Engineer: The target is an HPr family phosphocarrier protein from Bacillales: MNKTYTIPFSEGLHARPASQFVQLVQDFDGHVQIDKEGKRINGKSVIHIMTLGAKKGDQLTIALTGEETAEAELFARLDDFFSA

The starting antibody Fv, numbered sequentially along each chain, is: VH: DVQLQESGPSLVKPSQTLSLTCSVTGDSITSDAWSWIRKFPGNRLEYMGYVYDEEDTYYNPSLKSRISITRDTSKNQYYLDLNSVTTEDTATYYCANIDRGYWGQGTLVTVSA VL: DIVLTQSPATLSVTPGNSVSLSCRASQSVYGLLHWYQQKSHESPRLLIKYASTRLSGIPSRFRGRGRGTRFRLSINSVETEDFGMYFCQQLGSVNLTFGGGTKLEIK

Structure prediction before any mutation:
Amino acid sequence: MNKTYTIPFSEGLHARPASQFVQLVQDFDGHVQIDKEGKRINGKSVIHIMTLGAKKGDQLTIALTGEETAEAELFARLDDFFSA
Amino acid sequence: DVQLQESGPSLVKPSQTLSLTCSVTGDSITSDAWSWIRKFPGNRLEYMGYVYDEEDTYYNPSLKSRISITRDTSKNQYYLDLNSVTTEDTATYYCANIDRGYWGQGTLVTVSA
Amino acid sequence: DIVLTQSPATLSVTPGNSVSLSCRASQSVYGLLHWYQQKSHESPRLLIKYASTRLSGIPSRFRGRGRGTRFRLSINSVETEDFGMYFCQQLGSVNLTFGGGTKLEIK
Repeated sequence: MNKTYTIPFSEGLHARPASQFVQLVQDFDGHVQIDKEGKRINGKSVIHIMTLGAKKGDQLTIALTGEETAEAELFARLDDFFSA
Repeated sequence: DVQLQESGPSLVKPSQTLSLTCSVTGDSITSDAWSWIRKFPGNRLEYMGYVYDEEDTYYNPSLKSRISITRDTSKNQYYLDLNSVTTEDTATYYCANIDRGYWGQGTLVTVSA
Repeated sequence: DIVLTQSPATLSVTPGNSVSLSCRASQSVYGLLHWYQQKSHESPRLLIKYASTRLSGIPSRFRGRGRGTRFRLSINSVETEDFGMYFCQQLGSVNLTFGGGTKLEIK
């Protein structure tokens, strides 16, 4: 399952938002992929997130691969995270 | 049960290229960032860089163009090449997945004439 | 580069007592700091990720605290297996850096 989000943070997906994102997804039992303009990275890797260069207004497609109920629950939390 | 194992020469002469292999078992290397770290005499650790794929690498600026980190997914291995070594490159070299906390046992490489 | 300064360099303790190890960053790393233990002839062992999250299998006597530039690793009731080197590592920039370490030794 995947969903596309627009980054609302003035810092982009760096620093504090990057830390908060990784803490949201790190315990998900499955794969978390972030796609930005065709570049695909491991969403559990804060190293990789920091090099992604994502800024406010950029669109990210997040793909989750795991148990269906766990995917839905994490997307609900991600919806809240990106609505900030 | 992910395991990382460094292999390569323990002695390299100055001006040569230091080449190391990290063999990964228990997981595929294709979906994650894989790093090299070295520990100098005196317990100073230095992050050297990572490889994700051929177009997504990071190298520590202190190593500039001397370093290359590559991978071979068919062998589930990734590699360190450090060119033009000096005695200051003598260290224990670790391969690691920093985000997951997996480290190899380390291999001591001595650079000496 | 973000410099991590660990103090003290050496900490001598009698088993059963509690200790606190310090790591100070030259600029904010937010919550992006890891703590490692390294015993003689072993590879580093990740204890605490992201300042305060203990990895599975790590005893509850290890606790991490801090944010921004000041971080601490506490070990309550130190056991003989806890002696060794402790390193902090920041992930607040892509150029990852480590502290110089604190040696925890028996008094």

Analyst: Every structure and binding outcome here is a computed prediction, not a measurement.

Engineer: What does heavy-chain D99H with light-chain Y30D do?

Analyst: Predicted binding is about the same, so the starting design remains the incumbent. In CDR-H3, Asp99 hydrogen-bonds to the target's Ser45 and Val46 backbone, whereas histidine bonds to Asn42 and lies against Lys44 and Ser45. In CDR-L1, Tyr30 rests on the target's Ala15 and Arg16, while aspartate forms a salt bridge to Arg16 and a hydrogen bond to Ser19. The gains and losses may cancel.

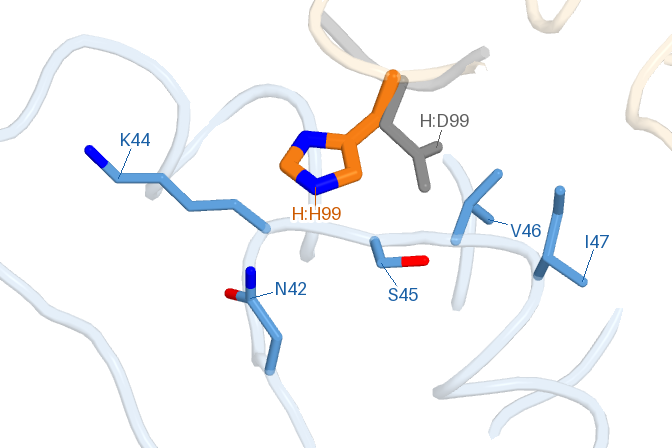
Heavy-chain D99H near target Asn42, Lys44, Ser45 and Val46, with the old side chain gray, the new one orange and the target's residues blue. The close-ups each come from a single predicted structure, whose polar contacts are dashed; the text follows the consensus of the predictions, so the two can differ.

Engineer: What about heavy-chain D99E with light-chain T53F?

Analyst: This mutant is a predicted gain and becomes the incumbent. The longer glutamate keeps aspartate's hydrogen bonds and also reaches the target's Ile47 backbone, at the start of a helix, where free amide groups suit a carboxylate. In CDR-L2, Thr53 only grazes the target's Gln26, but phenylalanine covers Gln23 and Gln26. Either substitution could be responsible.

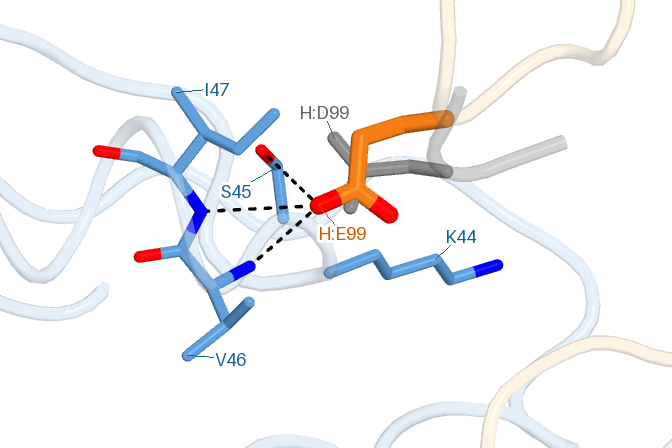
Heavy-chain D99E beside target Lys44, Ser45, Val46 and Ile47.

Engineer: With both carried forward, how does heavy-chain Y52N fare?

Analyst: Predicted binding is weaker. Tyr52 in CDR-H2 lies against the target's Ile41 and His48 and hydrogen-bonds to the Arg40 backbone. Asparagine hardly reaches His48, and heavy-chain Asp32 loses its bond to that histidine. A short, polar side chain probably leaves this surface poorly covered.

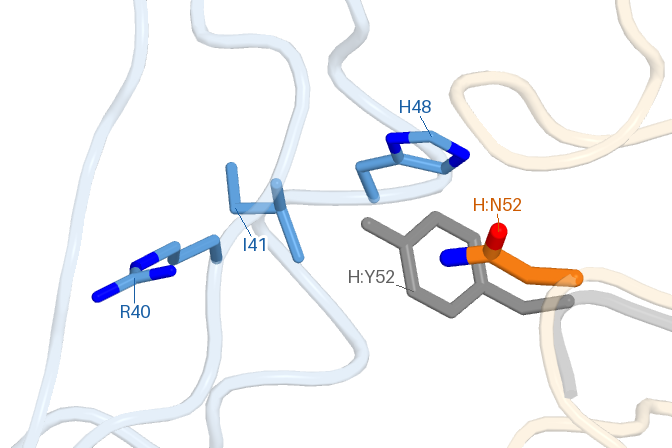
Heavy-chain Y52N with target Arg40, Ile41 and His48.

Engineer: And light-chain F53L?

Analyst: It is predicted to be harmful. Leucine keeps the contact with the target's Gln26 but gives up Gln23. The flat ring seems better at spanning these glutamines, which sit a helical turn apart.

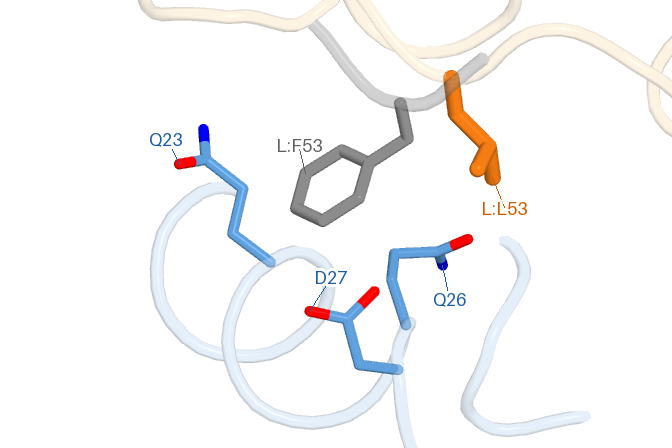
Light-chain F53L alongside target Gln23, Gln26 and Asp27.

Engineer: What happens with light-chain Y50F?

Analyst: That brings a predicted loss. This CDR-L2 ring still sits against the target's Val22, Gln26 and Val46, and adds Gln23, but without the hydroxyl it cannot hydrogen-bond to the Val46 backbone. Some heavy-chain contacts also disappear, so that bond may help seat the whole antibody.

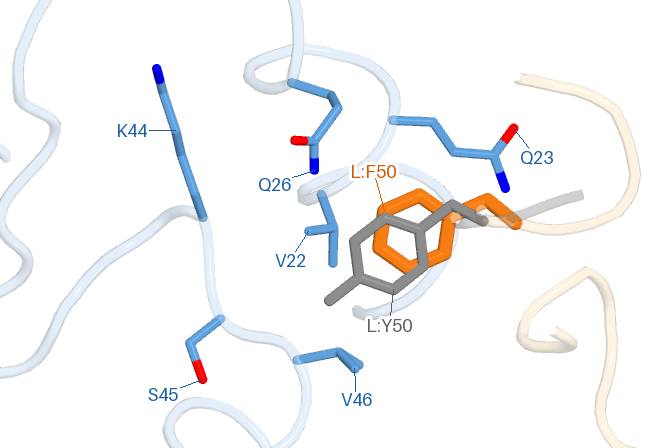
Light-chain Y50F among target Val22, Gln23, Gln26 and Val46.

Engineer: How about heavy-chain Y50T with light-chain Y30H?

Analyst: Predicted binding is much weaker. Heavy-chain Tyr50 in CDR-H2 covers the target's Ile47 and Thr51, while threonine just brushes Ile47. Light-chain Tyr30 spans the target's Ala15, Arg16 and Ser19, and histidine keeps only Arg16. Both smaller side chains surrender surface, and their shares of the loss cannot be separated.

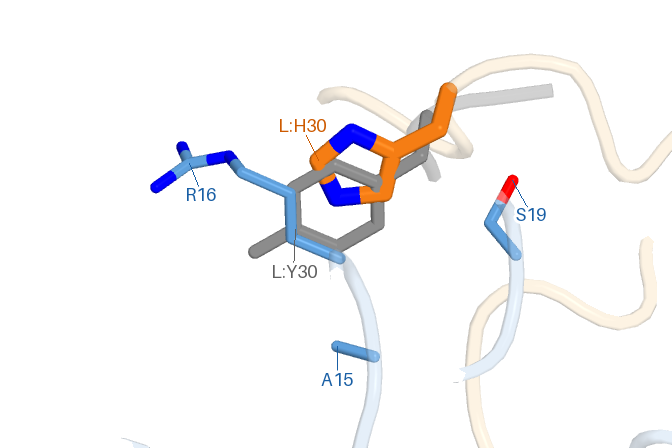
Light-chain Y30H near target Ala15, Arg16 and Ser19.

Engineer: What comes of heavy-chain D32Q with light-chain L91Y?

Analyst: The mutant is a large predicted loss, and its placement on the target is too uncertain to describe new contacts. In the incumbent, Asp32 in CDR-H1 hydrogen-bonds to the target's His48, and Leu91 in CDR-L3 nestles against Val46 and Ile47. Larger side chains might crowd either site, but that is conjecture.

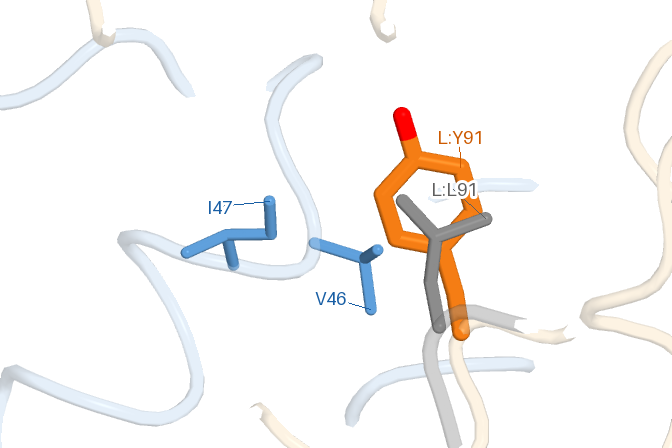
Light-chain L91Y with target Val46 and Ile47.

Engineer: Suppose light-chain Y30D is paired with heavy-chain S31N?

Analyst: Together they are predicted to be harmful. In CDR-H1, serine and asparagine both only skim the target's His48, with asparagine also brushing Arg40. Light-chain Asp30 again bonds to the target's Arg16 and Ser19, but lacks tyrosine's broad contact from Ala15 to Ser19. Neither mutant with this salt bridge comes out ahead, although Y30D is not isolated in either.

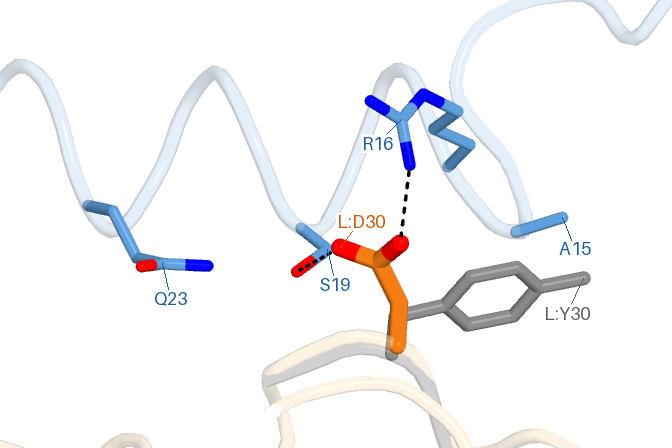
Light-chain Y30D facing target Ala15, Arg16, Ser19 and Gln23.

Engineer: What does heavy-chain D32N do alone?

Analyst: It weakens predicted binding. Aspartate hydrogen-bonds to the target's His48, whereas asparagine makes only glancing contact with His48 and Asn42. The side chains are nearly the same size, so the carboxylate is probably the better partner for the histidine.

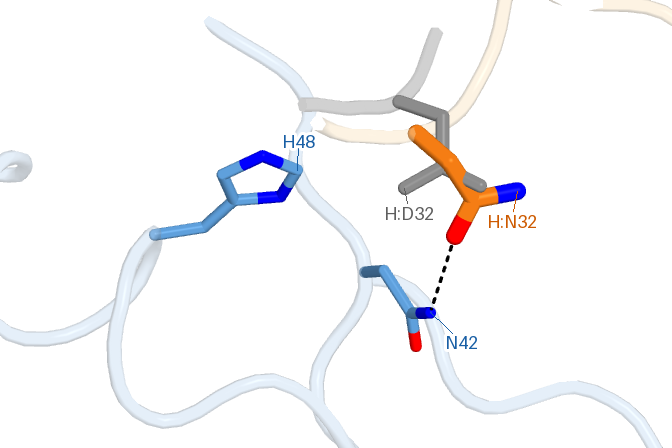
Heavy-chain D32N beside target Asn42 and His48.

Engineer: And light-chain K49Q, in the framework?

Analyst: That is predicted to be very harmful. In the incumbent, Lys49 only grazes the target's Gln26, and glutamine makes no lasting target contact. Light-chain Gly31 also loses its backbone hydrogen bond to the target's Ser19, and light-chain Phe53 slips off Gln23. The lysine's own contact hardly explains such a loss, so it may help position the neighboring loops.

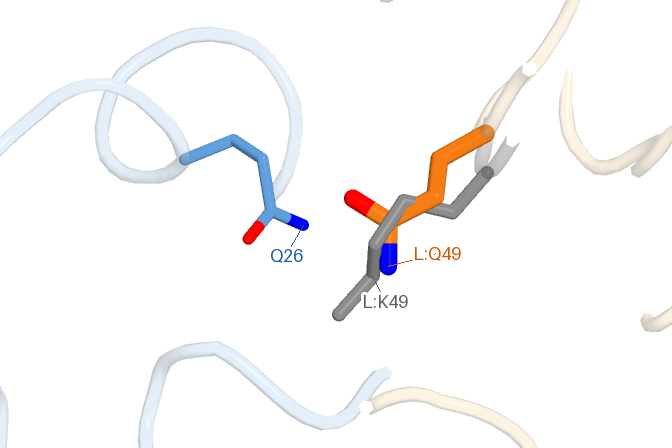
Light-chain K49Q near target Gln26.

Engineer: What about heavy-chain I98V/E99D?

Analyst: The pair is predicted to be harmless, with no gain either, so the incumbent stays. Valine touches the target's Ile47 just as isoleucine does. Aspartate keeps the Ser45 hydrogen bond but loses those to the Val46 and Ile47 backbone. This hints that the earlier gain owes more to light-chain Phe53 than to heavy-chain Glu99, though I98V complicates the comparison.

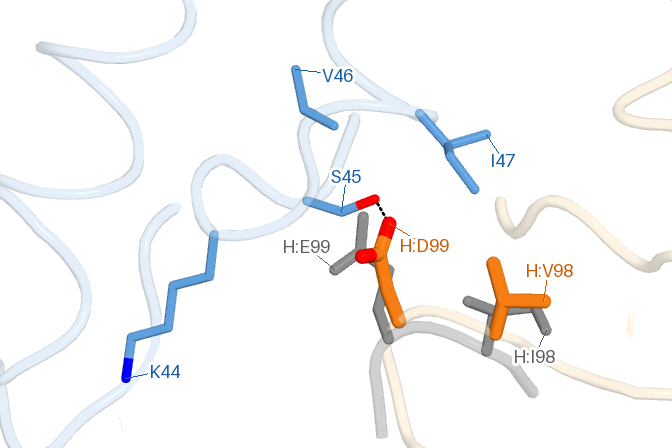
Heavy-chain I98V/E99D next to target Lys44, Ser45, Val46 and Ile47.

Engineer: How does heavy-chain E99S with light-chain L91R turn out?

Analyst: Predicted binding is far weaker, and the modelled arrangement is too unreliable to read contacts from. Serine removes the carboxylate that bonds to the target from Ser45 to Ile47, and arginine puts a long, charged side chain where leucine meets nonpolar Val46 and Ile47. Both mutants that replace light-chain Leu91 fare badly, which casts suspicion there, but each has another substitution.

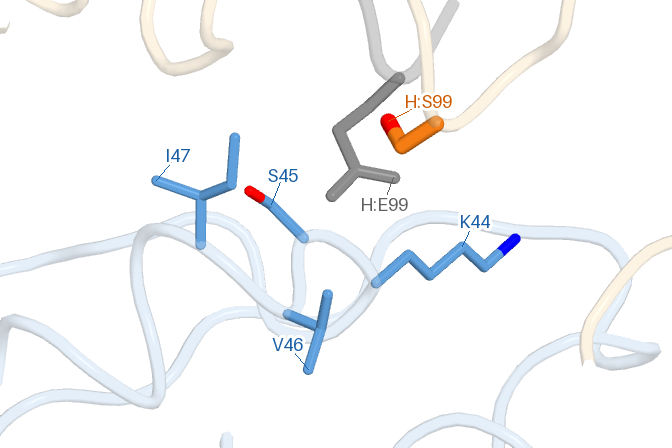
Heavy-chain E99S with target Lys44, Ser45, Val46 and Ile47.

Engineer: What is the effect of light-chain L32I?

Analyst: It gives a large predicted loss. Both leucine and isoleucine at this CDR-L1 position touch the target's Ser19 and Val46, so the contacts do not explain it. Isoleucine branches closer to the backbone and may fit less comfortably.

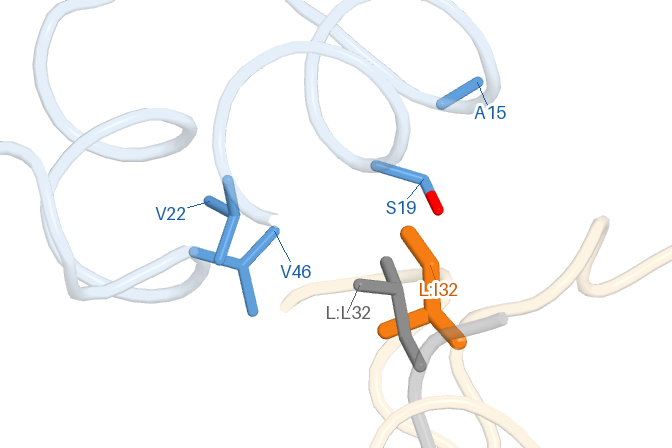
Light-chain L32I amid target Ala15, Ser19, Val22 and Val46.

Engineer: And heavy-chain Y52L?

Analyst: Predicted binding is stronger, making this mutant the incumbent. Leucine gives up tyrosine's contact with the target's Ile41 and its bond to the Arg40 backbone, and settles against His48 and Thr51. Some other heavy-chain contacts with the target's Ile47 and Thr51 fade too. Given the loss with asparagine, this position seems to reward a nonpolar fit against the helix more than hydrogen bonding.

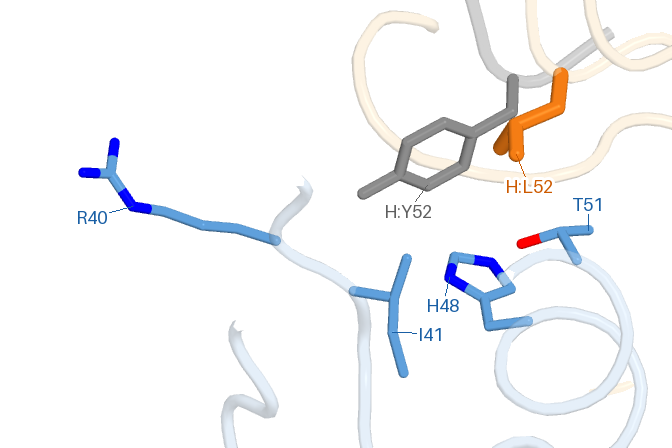
Heavy-chain Y52L with target Arg40, Ile41, His48 and Thr51.

Engineer: With that leucine carried forward, what does light-chain G92A do?

Analyst: Predicted binding is essentially unchanged, and the incumbent stands. Glycine and alanine at this CDR-L3 position both make only marginal contact with the target's Met50, so the added methyl appears to find little to touch.

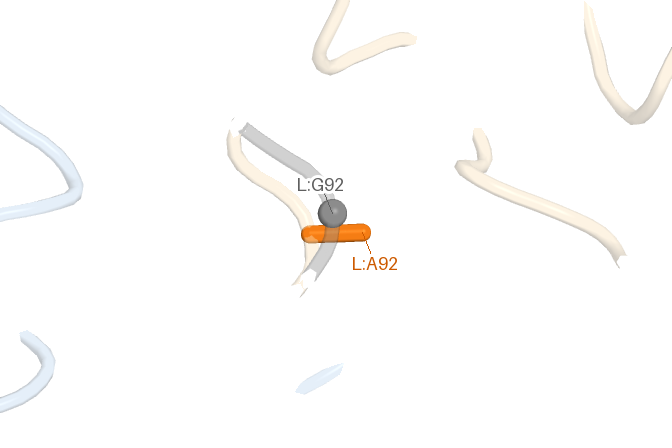
Light-chain G92A, with no target residue close enough to be drawn.

Engineer: What about light-chain G92A/L96F?

Analyst: This is predicted to be neutral, so neither substitution is kept. Ala92 again just brushes the target's Met50. Leu96, also in CDR-L3, has no stable target contact in the incumbent, while phenylalanine reaches Ile47 and Met50. However, light-chain Leu91 loses Ile47 and heavy-chain Asp32 loses its bond to the target's His48. Since G92A alone makes no real difference, the ring seems to trade contacts without a net benefit.

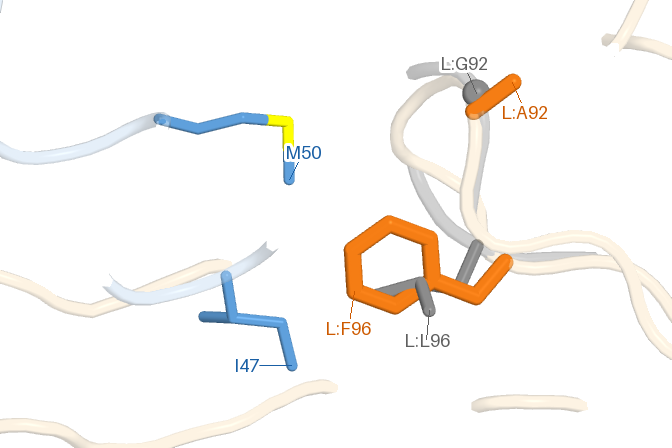
Light-chain G92A/L96F near target Ile47 and Met50.

Engineer: Which design is best overall?

Analyst: It carries heavy-chain Y52L/D99E and light-chain T53F. Its predicted binding is much stronger than the starting design's, and its interface is modelled with confidence. Its sequence is: VH: DVQLQESGPSLVKPSQTLSLTCSVTGDSITSDAWSWIRKFPGNRLEYMGYVLDEEDTYYNPSLKSRISITRDTSKNQYYLDLNSVTTEDTATYYCANIERGYWGQGTLVTVSA VL: DIVLTQSPATLSVTPGNSVSLSCRASQSVYGLLHWYQQKSHESPRLLIKYASFRLSGIPSRFRGRGRGTRFRLSINSVETEDFGMYFCQQLGSVNLTFGGGTKLEIK

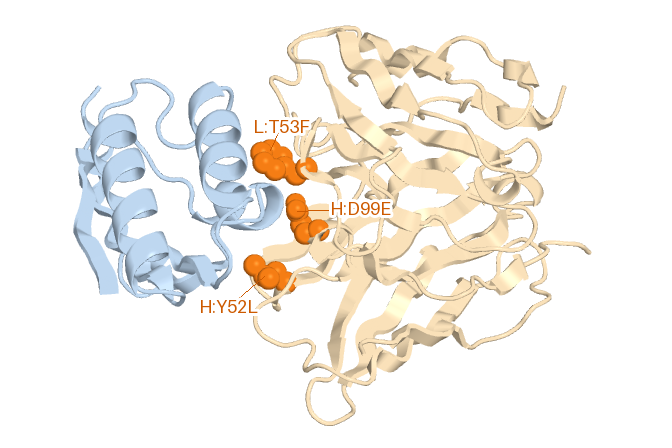
The whole final complex, with the target pale blue, the binder pale orange and the side chains that differ from the start as orange spheres.

Engineer: What does this target want from a binder?

Analyst: The predictions favor a close nonpolar fit around the target's Val46 and Ile47, supplied by light-chain Leu32 and Leu91 and heavy-chain Tyr50, with heavy-chain Leu52 against the target's His48 and Thr51. Along the target's helix from Arg16 to Gln26 they favor aromatic rings: light-chain Tyr30, Phe53 and Tyr50, whose hydroxyl also reaches the target's Val46 backbone. The case for light-chain Tyr30 and Leu91 and heavy-chain Tyr50 rests on paired substitutions, so it is less certain.

Acidic side chains supply polar anchors. Heavy-chain Asp32 bonds to the target's His48, and either glutamate or aspartate at heavy-chain 99 bonds to its Ser45. Heavy-chain Asp56 forms a salt bridge with the target's Lys39, though no mutant tests it.

The predictions argue against asparagine at heavy-chain 32 or 52, replacing light-chain Lys49, Tyr50 or Phe53 with the residues tried, and probably bulky or charged side chains at light-chain 91. Even a swap as mild as leucine to isoleucine at light-chain 32 is one to avoid.